Side-chain changes in an antibody Fv modelled against a Geoglobus UPF0033 protein

The target was a UPF0033 domain-containing protein from Geoglobus, of which the sequence used may represent a single domain. The site comprised a helical stretch and a neighbouring strand, with hydrophobic side chains lying among charged ones.

Target sequence: MRVIDLRGQKCMNHILKLEKEFRDAGEVFAAITDDESAIYDIPVWASSKGIEILEIRREGGLLKFLMRK

Starting antibody Fv: VH: QVQLQESGPGLVKPSETLSLTCTVSGGSISGYDWSWIRQPPGKGLEWIGYIAYSGGTIYNPSLKSRVTISVDTSKKQFSLKLSSVTAADTAVYYCARGDRSRRKFALDIWGQGTMVTVSS VL: QSALTQPASVSGSPGQSITISCTGTSSNVGGVYGVSWYQQHPGKAPKFMIYDVSRRASGVSNRFSGSKSGNTASLTISGLQAEDEADYYCSSADNSIRLAFGGGTKLTVL

Predicted starting complex, target first:
């Protein structure tokens, strides 16, 4: 399973990196980030692409999103 | 200081489109999420959907085939269209602001509500 | 119906404490978006009371407190007063950031 690393990205840069990299990911993939604003930005992006959010976890200072195309 | 005011027809015929506008005064429309909520008489609150500050929309799945929410930043307004209405859509309709600074989505400012009756 | 479960009614006497529960799933109440509470008097719009589980909105009395354990959030009102008689709604977002409300709880102060 591909894990897209968004650490160090802020605001819409999460979305730009996701948009660039999700196409090469498999049907199920993950993204991790250290920016709390992603808690809203990633789900809105996923909805626009028809991507299902399977799970969101907080692990220390990180947010982890498990997604299905 | 910031105030929300719903406006639109109070009576809508079955099968037609319910159309409401929320006007924002005393503040900016940019940078916030904007929700519509309804409450049938004597019943609980039902979230309809919102438009995020980024322009993306999220809708209640039970309504999403009939709902469109849009924003006009120049008029400081956001709107609700609900198509193909029936008597079940009779409710008080509220608009509300979501403040992203709280990070845990919350509706911190509400309009006073407007009653919409669906009847022939 | 409502995605979040609240008791239909709760009652208490002036000066007592009461607790209103709000049960959801690990995706919403038990998830990462927190829980909010709203007070609604008859004929009025809902009033923003609590956000992020336990934070009070500006101007809200410290008699109102919120907490969460697992998939259940709680609103506790201490020192009940007649004006606390109202309907109370919880809300939470799920993993798809779709907001849901509880069915509402009518608080009666006897």
């Amino acid at each position: 399973m591909r894990v897209i690393d968004l650490r160090g990205q802020k605001c819409m840069n999460h979305i730009l990196k996701l948009e660039k990299e999700f196409r090469d990911a498999g049907e199920v993939f993950a993204a991790i980030t250290d920016d709390e604003s992603a808690i809203y930005d990633i789900p809105v992006w996923a909805s626009s692409k028809g991507i299902e959010i399977l799970e969101i976890r907080r692990e220390g200072g990180l947010l982890k999103f498990l997604m299905r195309k | 200081q910031v105030q929300l005011q719903e406006s639109g027809p109070g009576l809508v015929k079955p099968s037609e489109t319910l159309s409401l506008t929320c006007t924002v005064s005393g503040g900016s429309i940019s940078g916030y999420d904007w929700s519509w909520i309804r409450q049938p008489p004597g019943k609980g609150l039902e979230w309809i959907g919102y438009i995020a500050y980024s322009g993306g929309t999220i809708y209640n799945p039970s309504l999403k085939s009939r709902v469109t929410i849009s924003v006009d930043t120049s008029k400081k307004q956001f709107s609700l269209k609900l198509s193909s209405v029936t008597a079940a859509d009779t409710a008080v309709y509220y608009c509300a602001r979501g403040d992203r600074s709280r990070r845990k989505f919350a509706l911190d400012i509400w309009g006073q509500g407007t009653m919409v009756t669906v009847s022939s | 119906q409502s995605a979040l479960t609240q008791p239909a009614s709760v009652s208490g006497s002036p000066g007592q404490s009461i607790t209103i529960s709000c049960t959801g799933t690990s995706s919403n109440v038990g998830g990462v978006y927190g829980v909010s509470w709203y007070q609604q008097h008859p004929g009025k719009a809902p009033k923003f009371m609590i956000y992020d589980v336990s934070r009070r909105a500006s101007g809200v009395s410290n008699r109102f407190s919120g907490s969460k354990s697992g998939n259940t959030a709680s609103l506790t009102i201490s020192g009940l007063q007649a004006e606390d008689e109202a309907d109370y709604y919880c809300s939470s977002a799920d993993n798809s950031i779709r907001l849901a409300f509880g069915g509402g709880t009518k608080l009666t102060v006897l």

All structures and binding effects described here were computed rather than measured. Antibody residues are prefixed H: (heavy) or L: (light) and numbered sequentially along each chain; unprefixed residues belong to the target. Each mutant was made from, and compared with, the best design so far, called the working design.

In the starting model, CDR-H3 gathered around Tyr40 on the helix, CDR-L1 bridged Ile39 and the strand residues Ile56 and Arg58, and CDR-L3 met Pro43, Ile53 and Ile56.

The first mutant, H:Phe105 to Leu in CDR-H3, was predicted to bind about as well as the starting design. Leucine lay against Tyr40 as phenylalanine had, although L:Val32 lost touch with Arg58. This hydrophobic contact did not appear to need an aromatic ring.

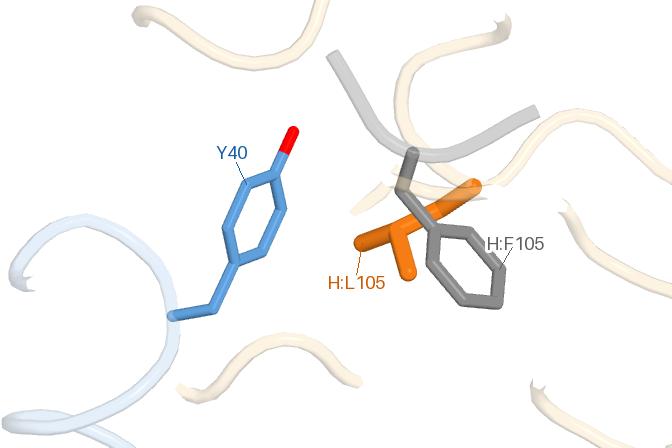
H:Phe105 to Leu beside Tyr40, with the old side chain in gray, the new one in orange and the target in blue. The close-ups each come from a single predicted structure, whose polar contacts are dashed; a bond that most other predictions lack is treated as absent in the text.

Changing the adjacent H:Lys104 to Ile left predicted affinity essentially unchanged. Lysine had made a backbone hydrogen bond to Tyr40 while holding its positive charge near Arg58. Isoleucine replaced both with a nonpolar contact to Tyr40, but H:Arg103 now approached Arg58 and L:Tyr33 left Tyr40. Gains and losses may have cancelled.

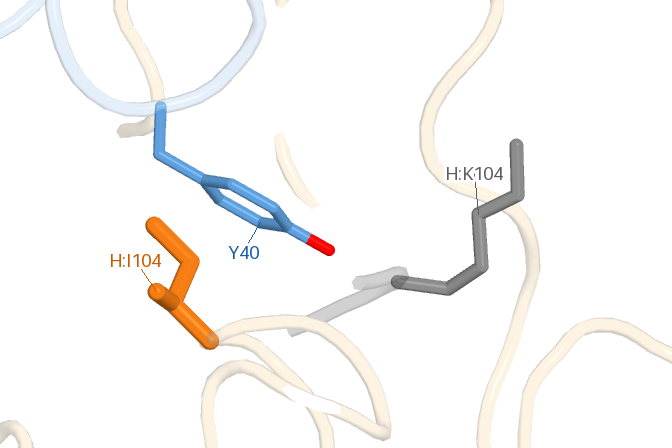
H:Lys104 to Ile beside Tyr40, with the old antibody overlaid on the new pose.

In CDR-L1, L:Tyr33 to Gln scored level with the working design. Tyrosine had hydrogen-bonded to the Ile39 backbone and rested against Ile39, Tyr40 and Ile56, whereas glutamine only grazed Ile56. The contacts did not explain why this loss was tolerated.

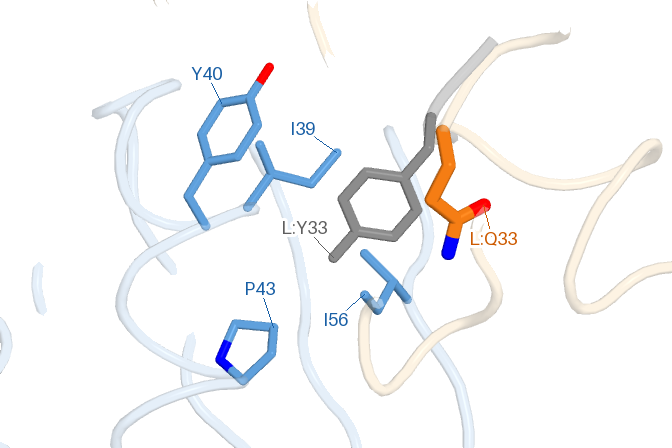
L:Tyr33 to Gln with Ile39, Tyr40, Pro43 and Ile56.

H:Phe105 to Ile also made no appreciable difference to predicted binding. The contact with Tyr40 persisted and L:Ile97 joined it, while H:Arg103 moved near Arg58 and L:Val32 withdrew from that residue. Phenylalanine, leucine and isoleucine thus seemed interchangeable here, and the starting sequence remained the working design.

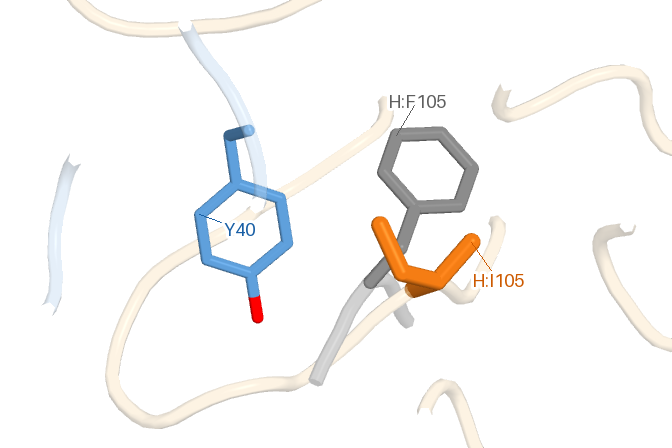
H:Phe105 to Ile beside Tyr40.

With L:Asn95 changed to Tyr in CDR-L3, predicted affinity increased. Asparagine had touched Ile53 and Ile56; tyrosine kept both, reached Glu55 and hydrogen-bonded to the Ile56 backbone, although L:Val32 lost its contact with Arg58. A flat ring with a polar tip plausibly suited a strand offering both hydrophobic side chains and exposed backbone. This mutant became the working design.

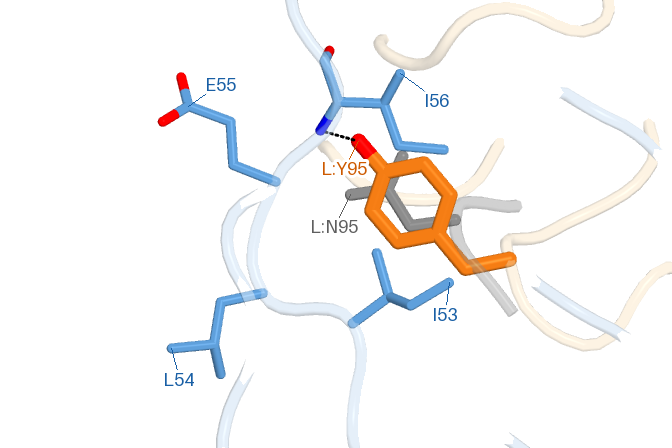
L:Asn95 to Tyr with Ile53, Leu54, Glu55 and Ile56.

The mutant L:Tyr33 to Val was predicted to bind much worse. The hydrogen bond to the Ile39 backbone and the contact with Tyr40 disappeared, leaving only a glancing touch on Ile39. New heavy-chain contacts did not compensate: H:Tyr53 hydrogen-bonded to Asp41, H:Arg100 did so to the Tyr40 backbone, and H:Ile58 met Val44. Since glutamine had been tolerated without the Ile39 bond, valine's short, branched, nonpolar side chain may itself have been the problem.

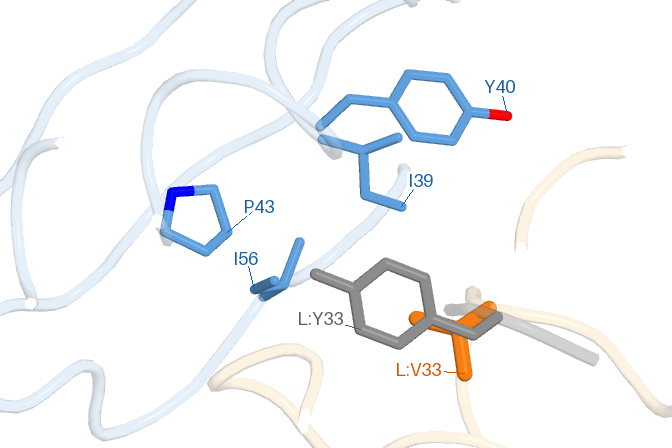
L:Tyr33 to Val with Ile39, Tyr40, Pro43 and Ile56.

Shortening L:Ile97 to Val in CDR-L3 decreased predicted affinity sharply. Both side chains sat against Pro43, so the contacts did not account for the drop. Valine, one carbon smaller, may have fitted the proline ring less closely.

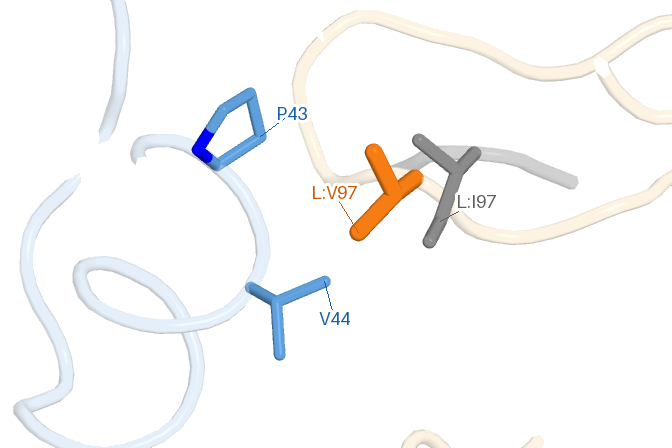
L:Ile97 to Val with Pro43 and Val44.

L:Val32 to Phe, in CDR-L1, scored far below the working design. Phenylalanine touched Ile39 and Ile56 just as valine had, and H:Lys104 even moved away from the like charge of Arg58. No lost contact explained the result, though the ring may have been too bulky to lie between helix and strand.

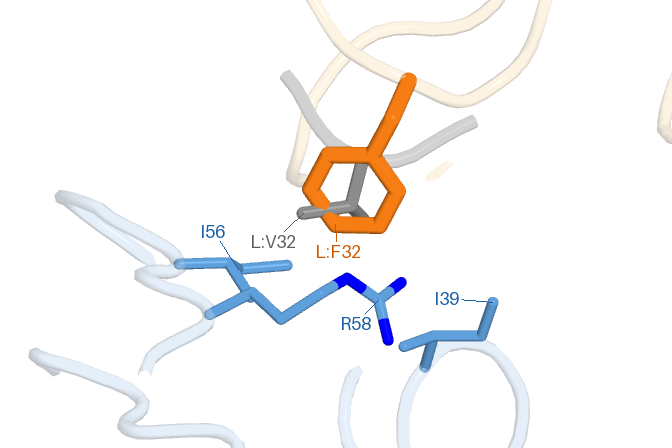
L:Val32 to Phe with Ile39, Ile56 and Arg58.

When L:Tyr33 was changed to Arg, the antibody was predicted to bind better. Arginine gave up Tyr40 but still lay along Ile39 and hydrogen-bonded to its backbone, a role suited to a long aliphatic stem ending in hydrogen-bond donors. Elsewhere, L:Ile97 took up contact with Tyr40, H:Ile58 met Val44, and H:Arg100 formed a salt bridge with Asp41. Part of the gain may therefore have come from a better seating against the helix. The change was carried forward alongside L:Tyr95.

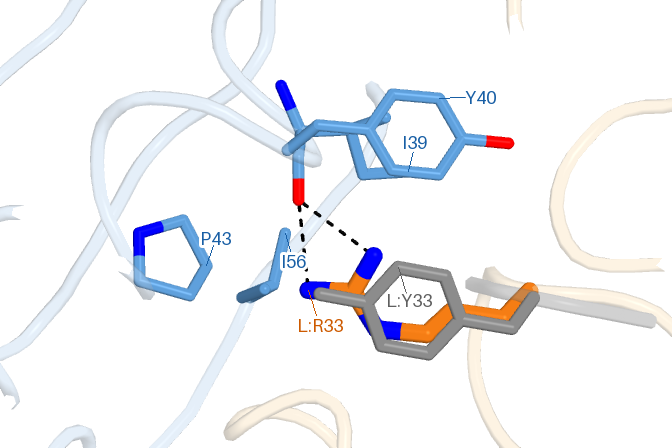
L:Tyr33 to Arg with Ile39, Tyr40, Pro43 and Ile56.

L:Ile97 to Val, repeated in this new background, was again predicted to bind much worse. Isoleucine now spanned Tyr40 and Pro43, whereas valine reached only Pro43. Because the earlier drop had involved no Tyr40 contact, a snug hydrophobic fit around Pro43 was the likelier common explanation.

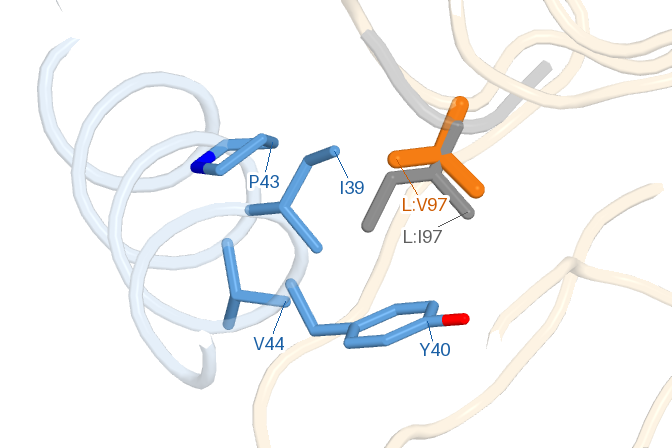
L:Ile97 to Val with Ile39, Tyr40, Pro43 and Val44.

Predicted affinity held steady when H:Arg103 in CDR-H3 was changed to Ser. Arginine had no persistent target contact in this working design, and serine made a backbone hydrogen bond to Tyr40 without evident benefit. The long, charged side chain seemed dispensable, but the change was not adopted.

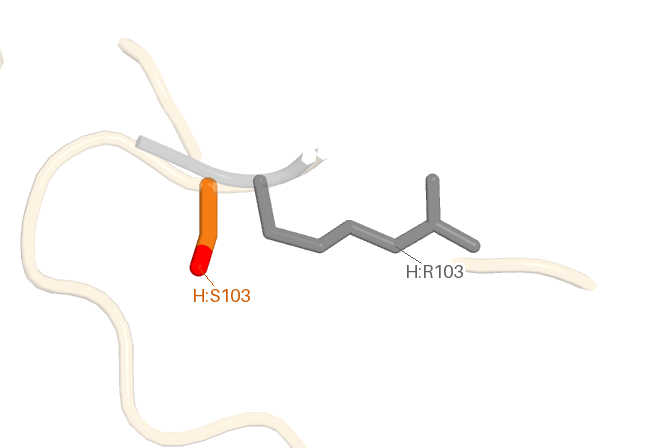
H:Arg103 to Ser, with no target residue near enough to be drawn.

Truncating L:Arg33 to Ala caused a large decrease in predicted affinity. Alanine lost both the hydrogen bond and the nonpolar contact with Ile39, and had no lasting partner on the target. H:Phe105 moved onto Ile39 and L:Val32 onto Arg58 without making up the loss. As with valine, the result suggested that this position needed length and a polar end, which tyrosine, glutamine and arginine shared.

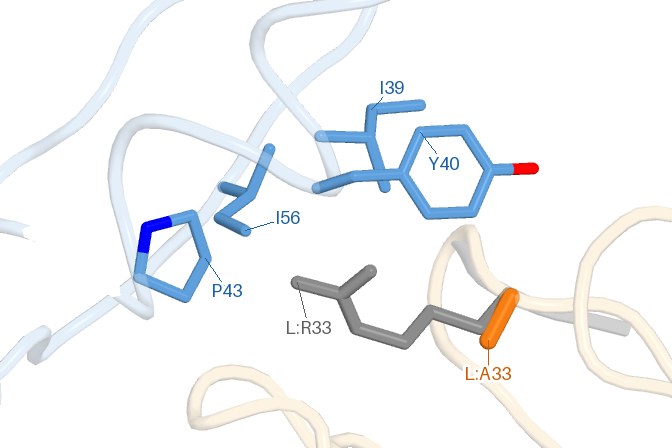
L:Arg33 to Ala with Ile39, Tyr40, Pro43 and Ile56.

The reversion of L:Tyr95 to Asn was predicted to bind far worse than the working design. Tyrosine here covered the strand from Ile53 through Ile56, while asparagine retained only Glu55 and Ile56. Tyrosine's earlier hydrogen bond was absent from this background, so its advantage probably owed more to covering the strand, including the hydrophobic Ile53 and Leu54.

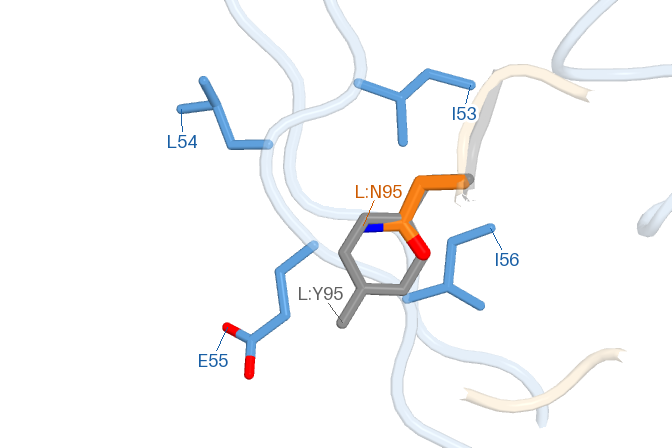
L:Tyr95 to Asn with Ile53, Leu54, Glu55 and Ile56.

In CDR-H2, H:Gly56 to Asn decreased predicted affinity. Glycine had only brushed Val44, whereas asparagine pressed against it and hydrogen-bonded to its backbone. However, H:Ile58 lost Val44 and the salt bridge between H:Arg100 and Asp41 broke. The added side chain may have displaced the heavy chain, costing more than it gained locally.

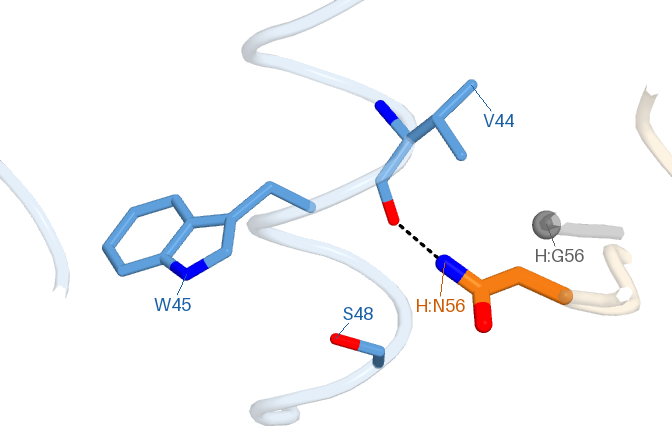
H:Gly56 to Asn with Val44, Trp45 and Ser48.

Enlarging L:Tyr95 to Trp gave a mutant that scored far below the working design. Tryptophan covered the same stretch from Ile53 to Ile56 and added a hydrogen bond to the Leu54 backbone, so the contacts offered no explanation. Coverage alone was apparently insufficient, and tyrosine's size and shape may have fitted the strand better.

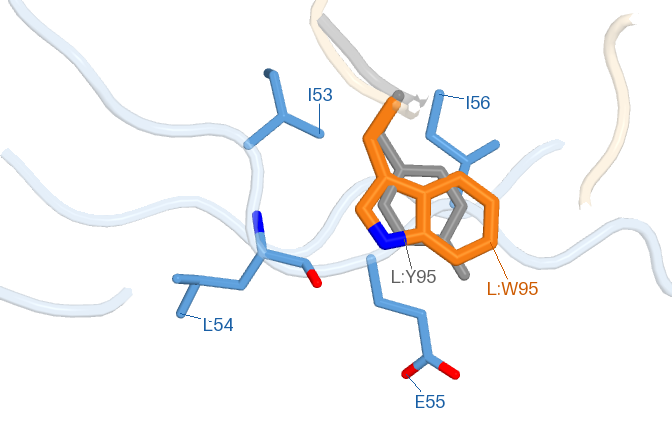
L:Tyr95 to Trp with Ile53, Leu54, Glu55 and Ile56.

Changing H:Lys104 to Tyr in CDR-H3 increased predicted affinity. Lysine's only notable interaction in this background had been its proximity to the like-charged Arg58. Tyrosine removed that charge and made a backbone hydrogen bond to Tyr40, and H:Arg102 gained one too, although H:Arg103 came to rest against Arg58. Isoleucine had also removed the charge, without benefit in the starting background, so the gain may have reflected how the loop settled around Tyr40 rather than charge relief alone. The change was kept.

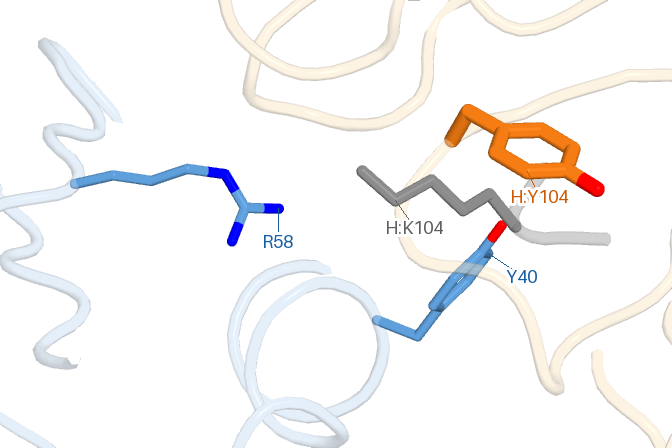
H:Lys104 to Tyr with Tyr40 and Arg58.

The best design overall thus combined L:Asn95 to Tyr, L:Tyr33 to Arg and H:Lys104 to Tyr. It was predicted to bind far better than the starting antibody, with a confidently modelled interface in which H:Thr57 and H:Ile58 also reached Ser47.

Final antibody Fv: VH: QVQLQESGPGLVKPSETLSLTCTVSGGSISGYDWSWIRQPPGKGLEWIGYIAYSGGTIYNPSLKSRVTISVDTSKKQFSLKLSSVTAADTAVYYCARGDRSRRYFALDIWGQGTMVTVSS VL: QSALTQPASVSGSPGQSITISCTGTSSNVGGVRGVSWYQQHPGKAPKFMIYDVSRRASGVSNRFSGSKSGNTASLTISGLQAEDEADYYCSSADYSIRLAFGGGTKLTVL

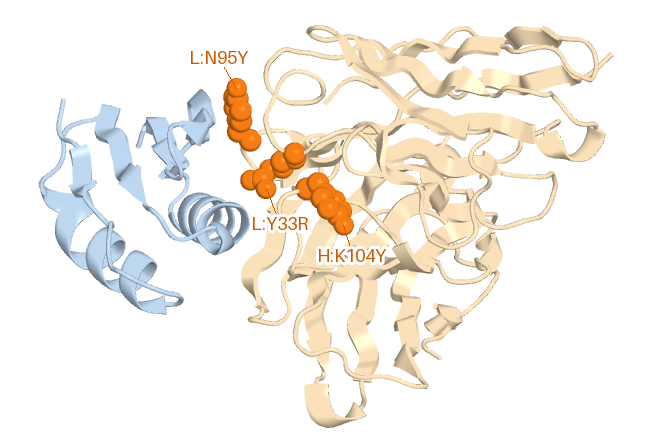
The final complex, with the target in pale blue, the antibody in pale orange and the side chains that differ from the start as orange spheres.

Taken together, the predictions favoured a binder that held the helix around Ile39, Tyr40 and Pro43 while covering the strand from Ile53 to Ile56. The light-chain positions were the most sensitive. They favoured tyrosine at L:95 along the strand, isoleucine at L:97 against Pro43, a compact valine at L:32 beside Ile56, and a long side chain with a polar end at L:33, best of all arginine bonding to the Ile39 backbone. On the heavy chain they favoured tyrosine at H:104 near Tyr40 and glycine at H:56, with the contact of H:Ile58 to Val44 and the salt bridge of H:Arg100 to Asp41 left intact. H:103 tolerated serine, and H:105 accepted each hydrophobic residue tried.

The predictions disfavoured short side chains at L:33, valine at L:97, phenylalanine at L:32, asparagine at H:56, and either asparagine or tryptophan at L:95. Additional hydrogen bonds did not reliably raise predicted affinity, and side chains of the appropriate size and shape appeared to matter more.